A phenylalanine on one of the target's helices lies against the binder, with a lysine and an arginine close by and a stretch of β-strand forming the other side of the site. The target is the GIY-YIG domain of UvrABC system protein C from Oenococcus oeni, a nuclease of nucleotide excision repair.

Target sequence: SQPGSYQMKDKNGKIIYVGKAKNLKNRVRSYFKAEHTGKTAELVANIHDFEFIVTNSDKEAFLLENTLIKRYRPYFNI

The starting design, a 76-residue minibinder: SEIERAIQKLQNALDEFKAAPEEVTPEMFLDAVQIFVDALILIQKKIGDQRLIKLTKKIFRQLLRIYRDAVKARNQ

Structure prediction before any mutation:
């Protein structure tokens, strides 16, 4: 119910993934709820911190996500 | 206040993890993640106090480390 962007950081504070969600709580929780394989499992193993930016709409979240991906080129957003 | 209660819930979870770190389950950690995200969003939405944001993240990083150590211990 709270749309926005989230940025995952590794142990050194580097942004390693940028995403967006219509419900930030549900999205972040899902990364820890089920076992993951491949690249997603590697991402989860490297998460040490989060940043959140709550937006007023899903459109704003989409635009913000795009801007942050272009700015930071996070390893896991390939 | 609502913010104080949210941070206290997260601190209570940390105290619980510290008391029995090897007994921390995936369900306990998922609950802590929910508490963390709710607290962080509330602080950002109502006040935006960077000191409280930093504190909330610090508590969560400790919860995460304790959980990961518990998982590692079970897998050995």
């Amino acid at each position: 119910s709270q749309p926005g962007s989230y940025q995952m950081k590794d142990k050194n504070g580097k942004i390693i993934y940028v995403g967006k969600a219509k419900n930030l709580k549900n999205r972040v929780r899902s990364y820890f709820k089920a076992e993951h394989t491949g690249k997603t499992a590697e991402l989860v193993a490297n998460i040490h911190d989060f940043e959140f930016i709550v937006t007023n709409s899903d459109k704003e979240a989409f635009l913000l996500e795009n801007t942050l991906i272009k700015r930071y080129r996070p390893y896991f957003n390939i | 206040s609502e913010i104080e209660r949210a941070i206290q819930k997260l601190q209570n979870a940390l105290d619980e993890f510290k008391a029995a770190p090897e007994e921390v389950t995936p369900e306990m950690f998922l609950d802590a993640v929910q508490i963390f995200v709710d607290a962080l969003i509330l602080i950002q939405k109502k006040i935006g106090d960077q000191r409280l944001i930093k504190l909330t993240k610090k508590i969560f990083r400790q919860l995460l480390r304790i959980y990961r150590d518990a998982v590692k211990a079970r897998n050995q």

The binder's second helix runs from the target's F32, past R29 and K25, to F52 and V54 on the strand. Its third helix follows the target from V44 to E51. All structures and binding effects here are computed rather than measured, and they may be mistaken. Each candidate makes one change to the running best and is compared with it.

## L30→N

L30, on the binder's second helix, rests against the target's R29, F32 and K33. The complex with the L30→N variant is predicted to be less tight than that with the starting design, so leucine stays. No reliable pose emerges, but a shorter, polar amide is probably a poor partner for a phenyl ring and the aliphatic stems of arginine and lysine.

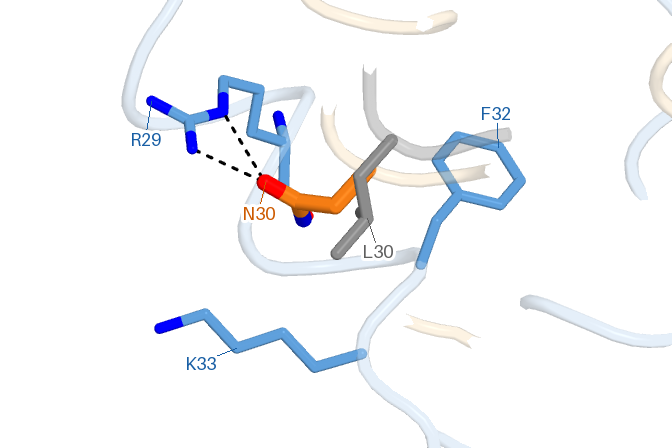
L30→N, with the old side chain in gray, the new one in orange and the target's R29, F32 and K33 in blue. Throughout, dashed lines are the polar contacts of just the one model drawn; the text goes by what most predictions agree on, which may be fewer bonds.

## K57→R

On the third helix, the binder's K57 lies against the target's D49 and forms a salt bridge with E51. With K57→R, the prediction is a tighter binder than the running best. Arginine pairs with both acids and hydrogen-bonds to the backbone of the target's F50. Elsewhere, binder Q44 gains a bond to the backbone of target V54, while binder I41 loses touch with target L24. The broad guanidinium presumably serves the acidic patch well enough to offset its approach to the target's positive K9. R57 is carried forward.

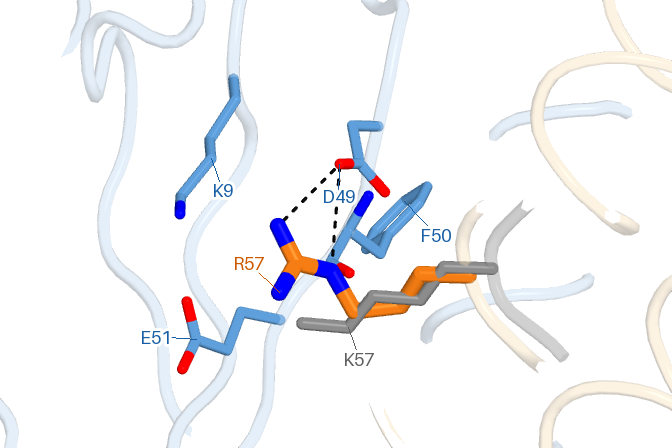
K57→R beside the target's K9, D49, F50 and E51.

## L30→F

In the running best, binder L30 touches the target's R29, F32 and K33, and also has a backbone hydrogen bond with R29. The L30→F change seems to hurt predicted binding badly and is dropped. The binder cannot be placed with confidence, so I can only suspect that a rigid ring fits poorly where the branched leucine sits.

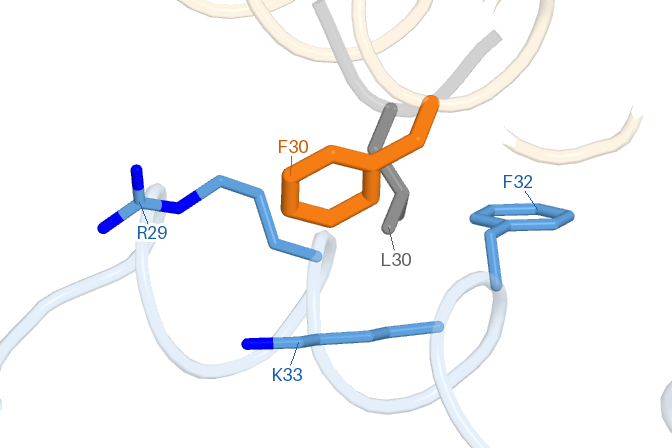
L30→F with the target's R29, F32 and K33.

## L30→W

This candidate puts an indole at the same binder position, in place of the leucine that meets the target's R29, F32 and K33. The binder bearing L30→W is expected to engage the target far less tightly than the running best does. Again there is no trustworthy pose to inspect, although crowding against the target's helix would be a natural explanation. Leucine remains.

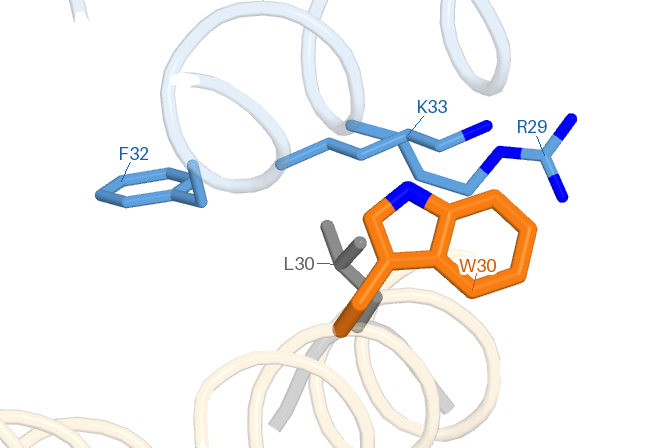
L30→W next to the target's R29, F32 and K33.

## F29→G

The binder's F29, on the second helix, leans on the target's F32. Where F29→G is made, computed affinity slips, and the change is set aside. Glycine makes no lasting contact with the target. Binder L64 now touches target F32, but binder R68 loses its hydrogen bond to the backbone of target I47. The likely cost is lost nonpolar cover over F32, perhaps compounded by glycine's tendency to loosen a helix.

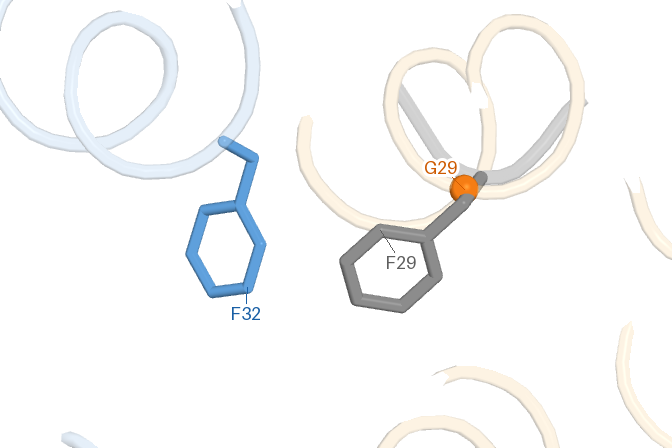
F29→G and the target's F32.

## F29→Y

Here the binder ring that contacts the target's F32 acquires a hydroxyl. The complex with the F29→Y variant is modelled as much weaker than that with the running best, so phenylalanine is retained. With no dependable pose, contacts cannot explain the size of the loss. One possibility is that the hydroxyl has to shed water without finding a hydrogen-bond partner.

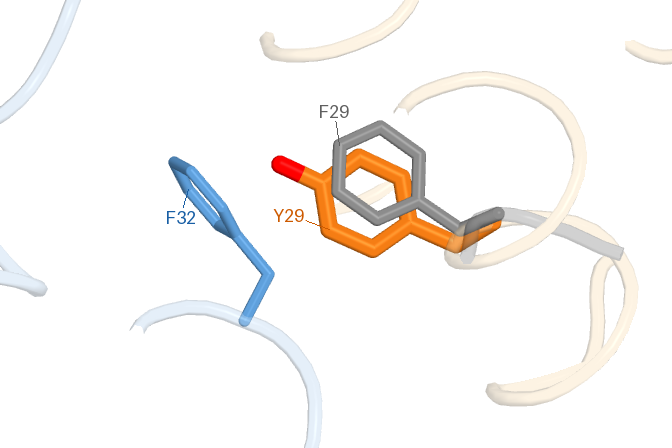
F29→Y beside the target's F32.

## P26→R

P26 sits near the beginning of the binder's second helix and has no consistent contact with the target. For P26→R, the predicted result is a far tighter binder than the running best. The arginine lies along the target's K33 and hydrogen-bonds to its backbone, while binder V37 and I41 both pick up target L24. A long side chain apparently extends the interface onto the loop after F32, and bonding to backbone lets it do so without an acidic partner. R26 joins R57 in the running best.

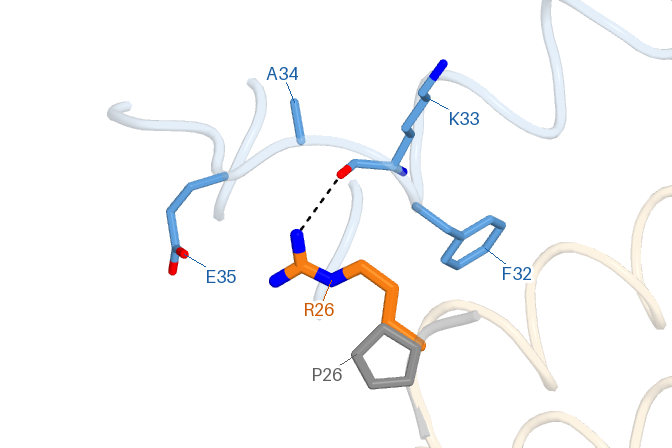
P26→R with the target's F32, K33, A34 and E35.

## F29→I

This candidate exchanges the binder's aromatic contact with target F32 for a branched aliphatic side chain. The F29→I change seems to do essentially nothing to predicted binding, and F29 stays. Isoleucine still meets F32, as binder V33 now does, and binder R26 reaches target A34. Against that, backbone hydrogen bonds involving the target's R29, K33 and V44 disappear. Taken with glycine and tyrosine, this suggests that the position needs a wholly nonpolar side chain, which need not be aromatic.

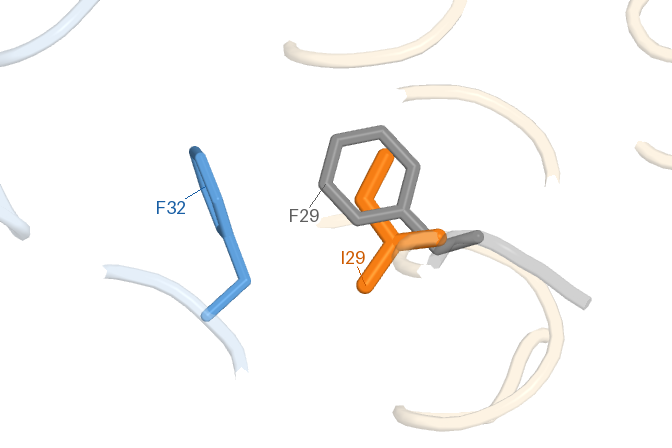
F29→I next to the target's F32.

## D38→A

Farther along the second helix, binder D38 lies against the target's K25 and forms a salt bridge with it. The binder bearing D38→A is predicted to hold the target less tightly than the running best does. Alanine only grazes the lysine, and the backbone hydrogen bond between binder L30 and target R29 is lost too. The charge pair probably makes a useful contribution on this basic helix, and the aspartate is kept.

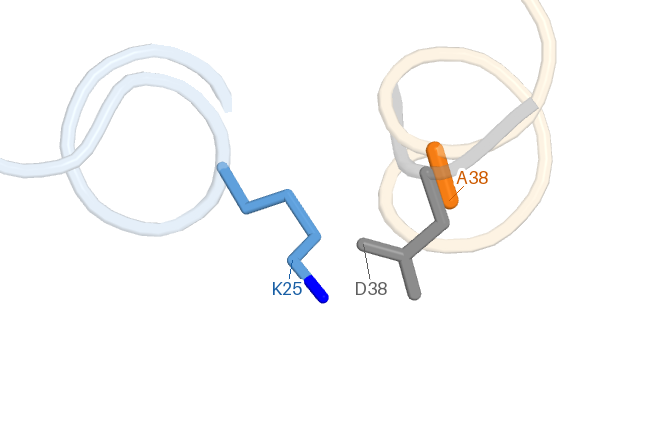
D38→A and the target's K25.

## R68→K

R68, on the binder's third helix, hydrogen-bonds to the backbone of the target's V44 and I47. Where R68→K is made, modelled affinity climbs. Lysine keeps those bonds and adds the backbone of target A45, although binder I41 again lets go of target L24. These carbonyls lie where a target helix ends, and a compact ammonium group may sit among them more comfortably than a flat guanidinium. K68 is carried forward with R26 and R57.

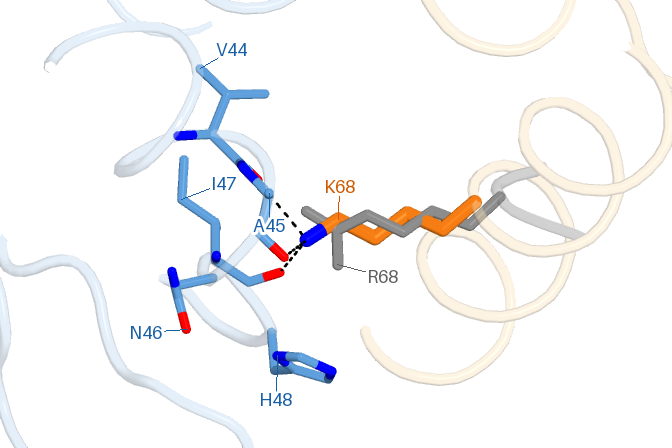
R68→K with the target's V44, A45, N46, I47 and H48.

## V37→W

The binder's V37 occupies the middle of the interface, touching L24, K25 and V28 on the target's helix and F52 on its strand. The V37→W variant is predicted to form a far looser complex than the running best, and valine stays. Tryptophan reaches the target's Q2 and hydrogen-bonds to it, but gives up V28. Binder V33, F36 and D38 also lose their packing against target V28, F50 and K25, respectively, though binder R57 regains a bond to the F50 backbone. I read this as an oversized side chain wedging its neighbours away from the surface.

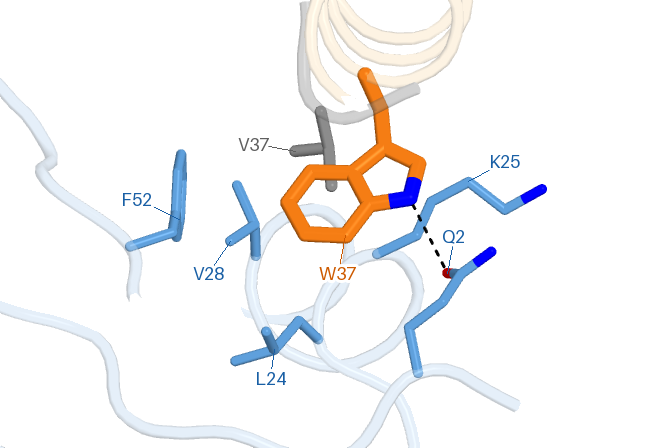
V37→W among the target's Q2, L24, K25, V28 and F52.

## E16→K

E16 is on the binder's first helix and makes no persistent contact with the target. Reversing its charge with E16→K gives a binder computed to be on par with the running best. The lysine finds no steady partner either, so the position is presumably too remote for its charge to matter much. The change is not adopted.

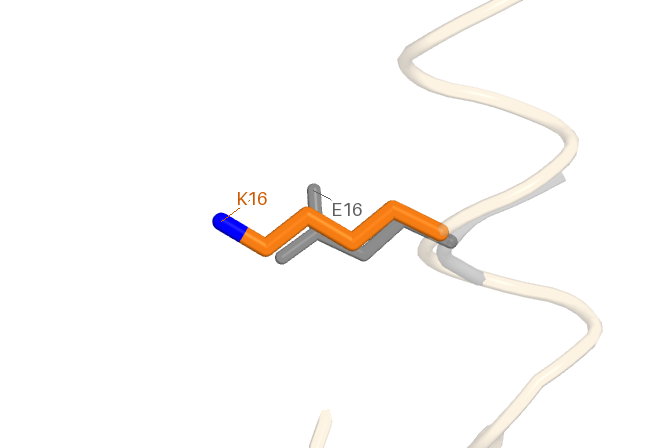
E16→K, with no target residue near enough to be drawn.

## I66→L

The binder's I66 belongs to the third helix but has no regular partner on the target. The I66→L change seems to make no real difference to predicted binding. Leucine likewise stays out of the interface, which probably explains why swapping these isomers goes unnoticed. The running best keeps I66.

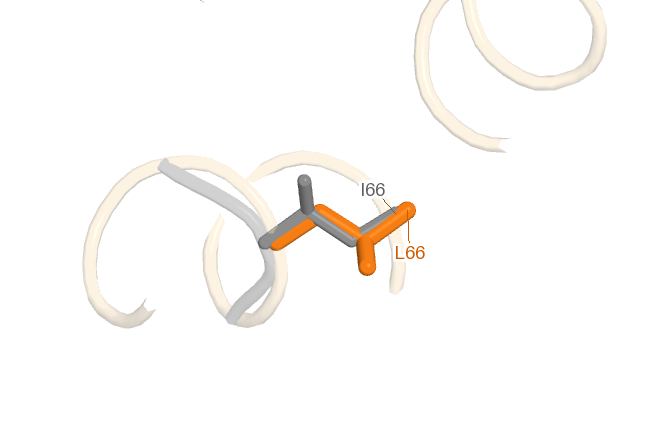
I66→L, with no target residue within drawing distance.

## L30→Y

Back on the second helix, a phenol replaces the binder leucine that sits against the target's R29, F32 and K33. The binder bearing L30→Y is expected to engage the target less tightly than the running best does, and it is passed over. Tyrosine hydrogen-bonds to R29 and still touches K33, but leaves F32. Binder R26 shifts from target K33 to E35, and binder F36 and V37 lose target F52 and L24, respectively. New contacts from binder V33 to target F32 and binder Q34 to target R29 apparently cannot repay the disturbed packing.

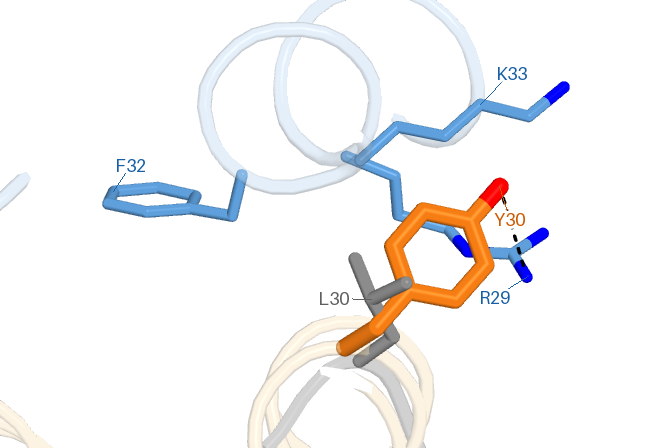
L30→Y beside the target's R29, F32 and K33.

## L30→W, with R26 and K68

Tryptophan returns in a binder that now carries R26 and K68, and whose L30 still contacts the target's R29, F32 and K33. Where L30→W is made, predicted affinity falls steeply, so leucine is kept. This time there is a pose, with the indole touching the same residues and bonding to the R29 backbone. Binder R26 moves from target K33 to E35, binder V33 from target V28 to F32, and binder Q34 from target K25 to R29. These exchanges alone hardly explain so large a loss, but every aromatic tried here fares worse than leucine, which points to a mismatch of shape.

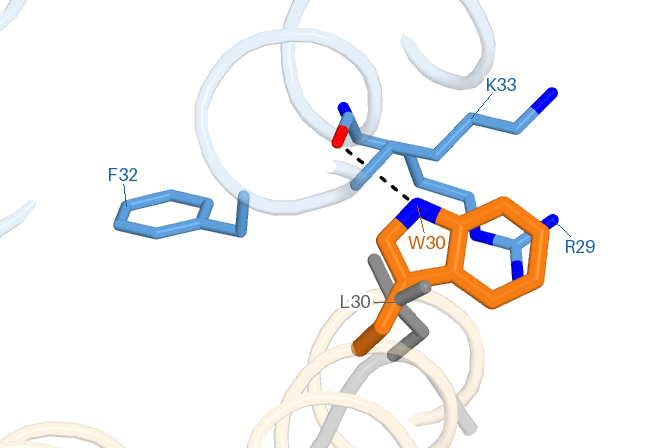
L30→W with the target's R29, F32 and K33.

## V33→L

V33, on the binder's second helix, nestles against the target's V28 and R29. The complex with the V33→L variant is modelled as about as tight as that with the running best. Leucine keeps those partners and extends to target F32, while contact with target L24 passes from binder V37 to I41. There appears to be room for an extra carbon but little profit in it, and valine remains.

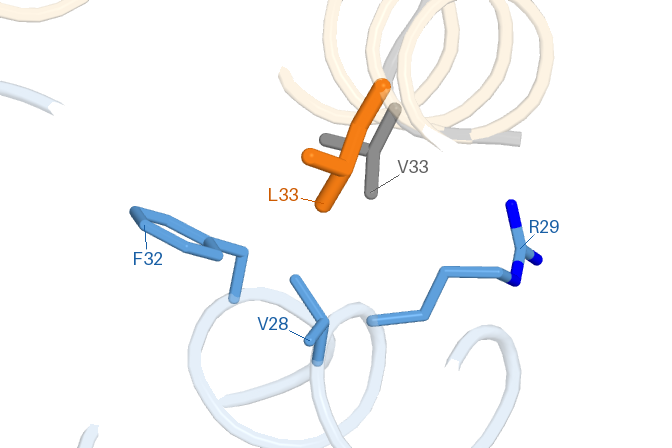
V33→L with the target's V28, R29 and F32.

## Q34→G

The binder's Q34, on the same helix, rests on the target's K25. For Q34→G, the prediction is a tighter binder than the running best, and the change is kept. Glycine only brushes the target's K25 and R29, so the contacts do not account for the gain. Removing the glutamine may ease crowding beside those long side chains, but that is conjecture.

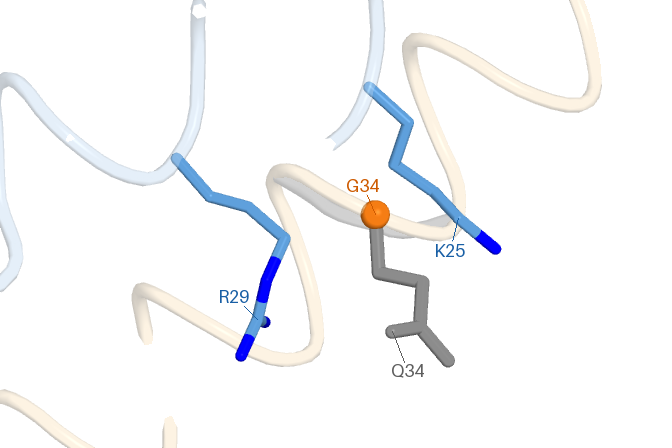
Q34→G beside the target's K25 and R29.

## The resulting design

The best design overall combines P26→R + Q34→G + K57→R + R68→K. Its interface is modelled with confidence, and it is predicted to bind far more tightly than the starting design.

Final sequence: SEIERAIQKLQNALDEFKAAPEEVTREMFLDAVGIFVDALILIQKKIGDQRLIKLTRKIFRQLLRIYKDAVKARNQ

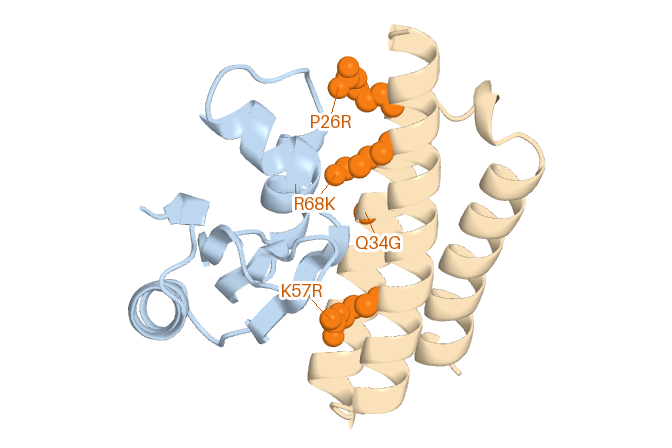
The whole final complex, with the target in pale blue, the binder in pale orange and the side chains that differ from the start as orange spheres.

## What this target wants

The predictions favor a closely fitted nonpolar face on the binder's second helix. Against the target's F32, that means phenylalanine or isoleucine at binder position 29 and leucine at 30. Against target V28, it means valine or leucine at 33 and a small side chain such as valine at 37. Binder F36, L40, I41, F60 and L64 continue the packing toward the target's strand, and binder Q44 bonds to its backbone, though none of these is varied here.

Around that core, the predictions favor polar groups matched to their partners. Binder R26 reaches the backbone around the target's F32 and K33, and binder K68 meets the carbonyls of target V44, A45 and I47. Binder D38 pairs with target K25, while binder R57, alongside the unvaried R61, serves the acidic patch of target D49 and E51. At binder position 34, glycine is preferred to glutamine.

The changes predicted to weaken binding, and so best avoided, are aromatics or asparagine at binder position 30, glycine or tyrosine at 29, tryptophan at 37 and loss of the acid at 38. Those tried away from the interface, at 16 and 66, offer no expected gain.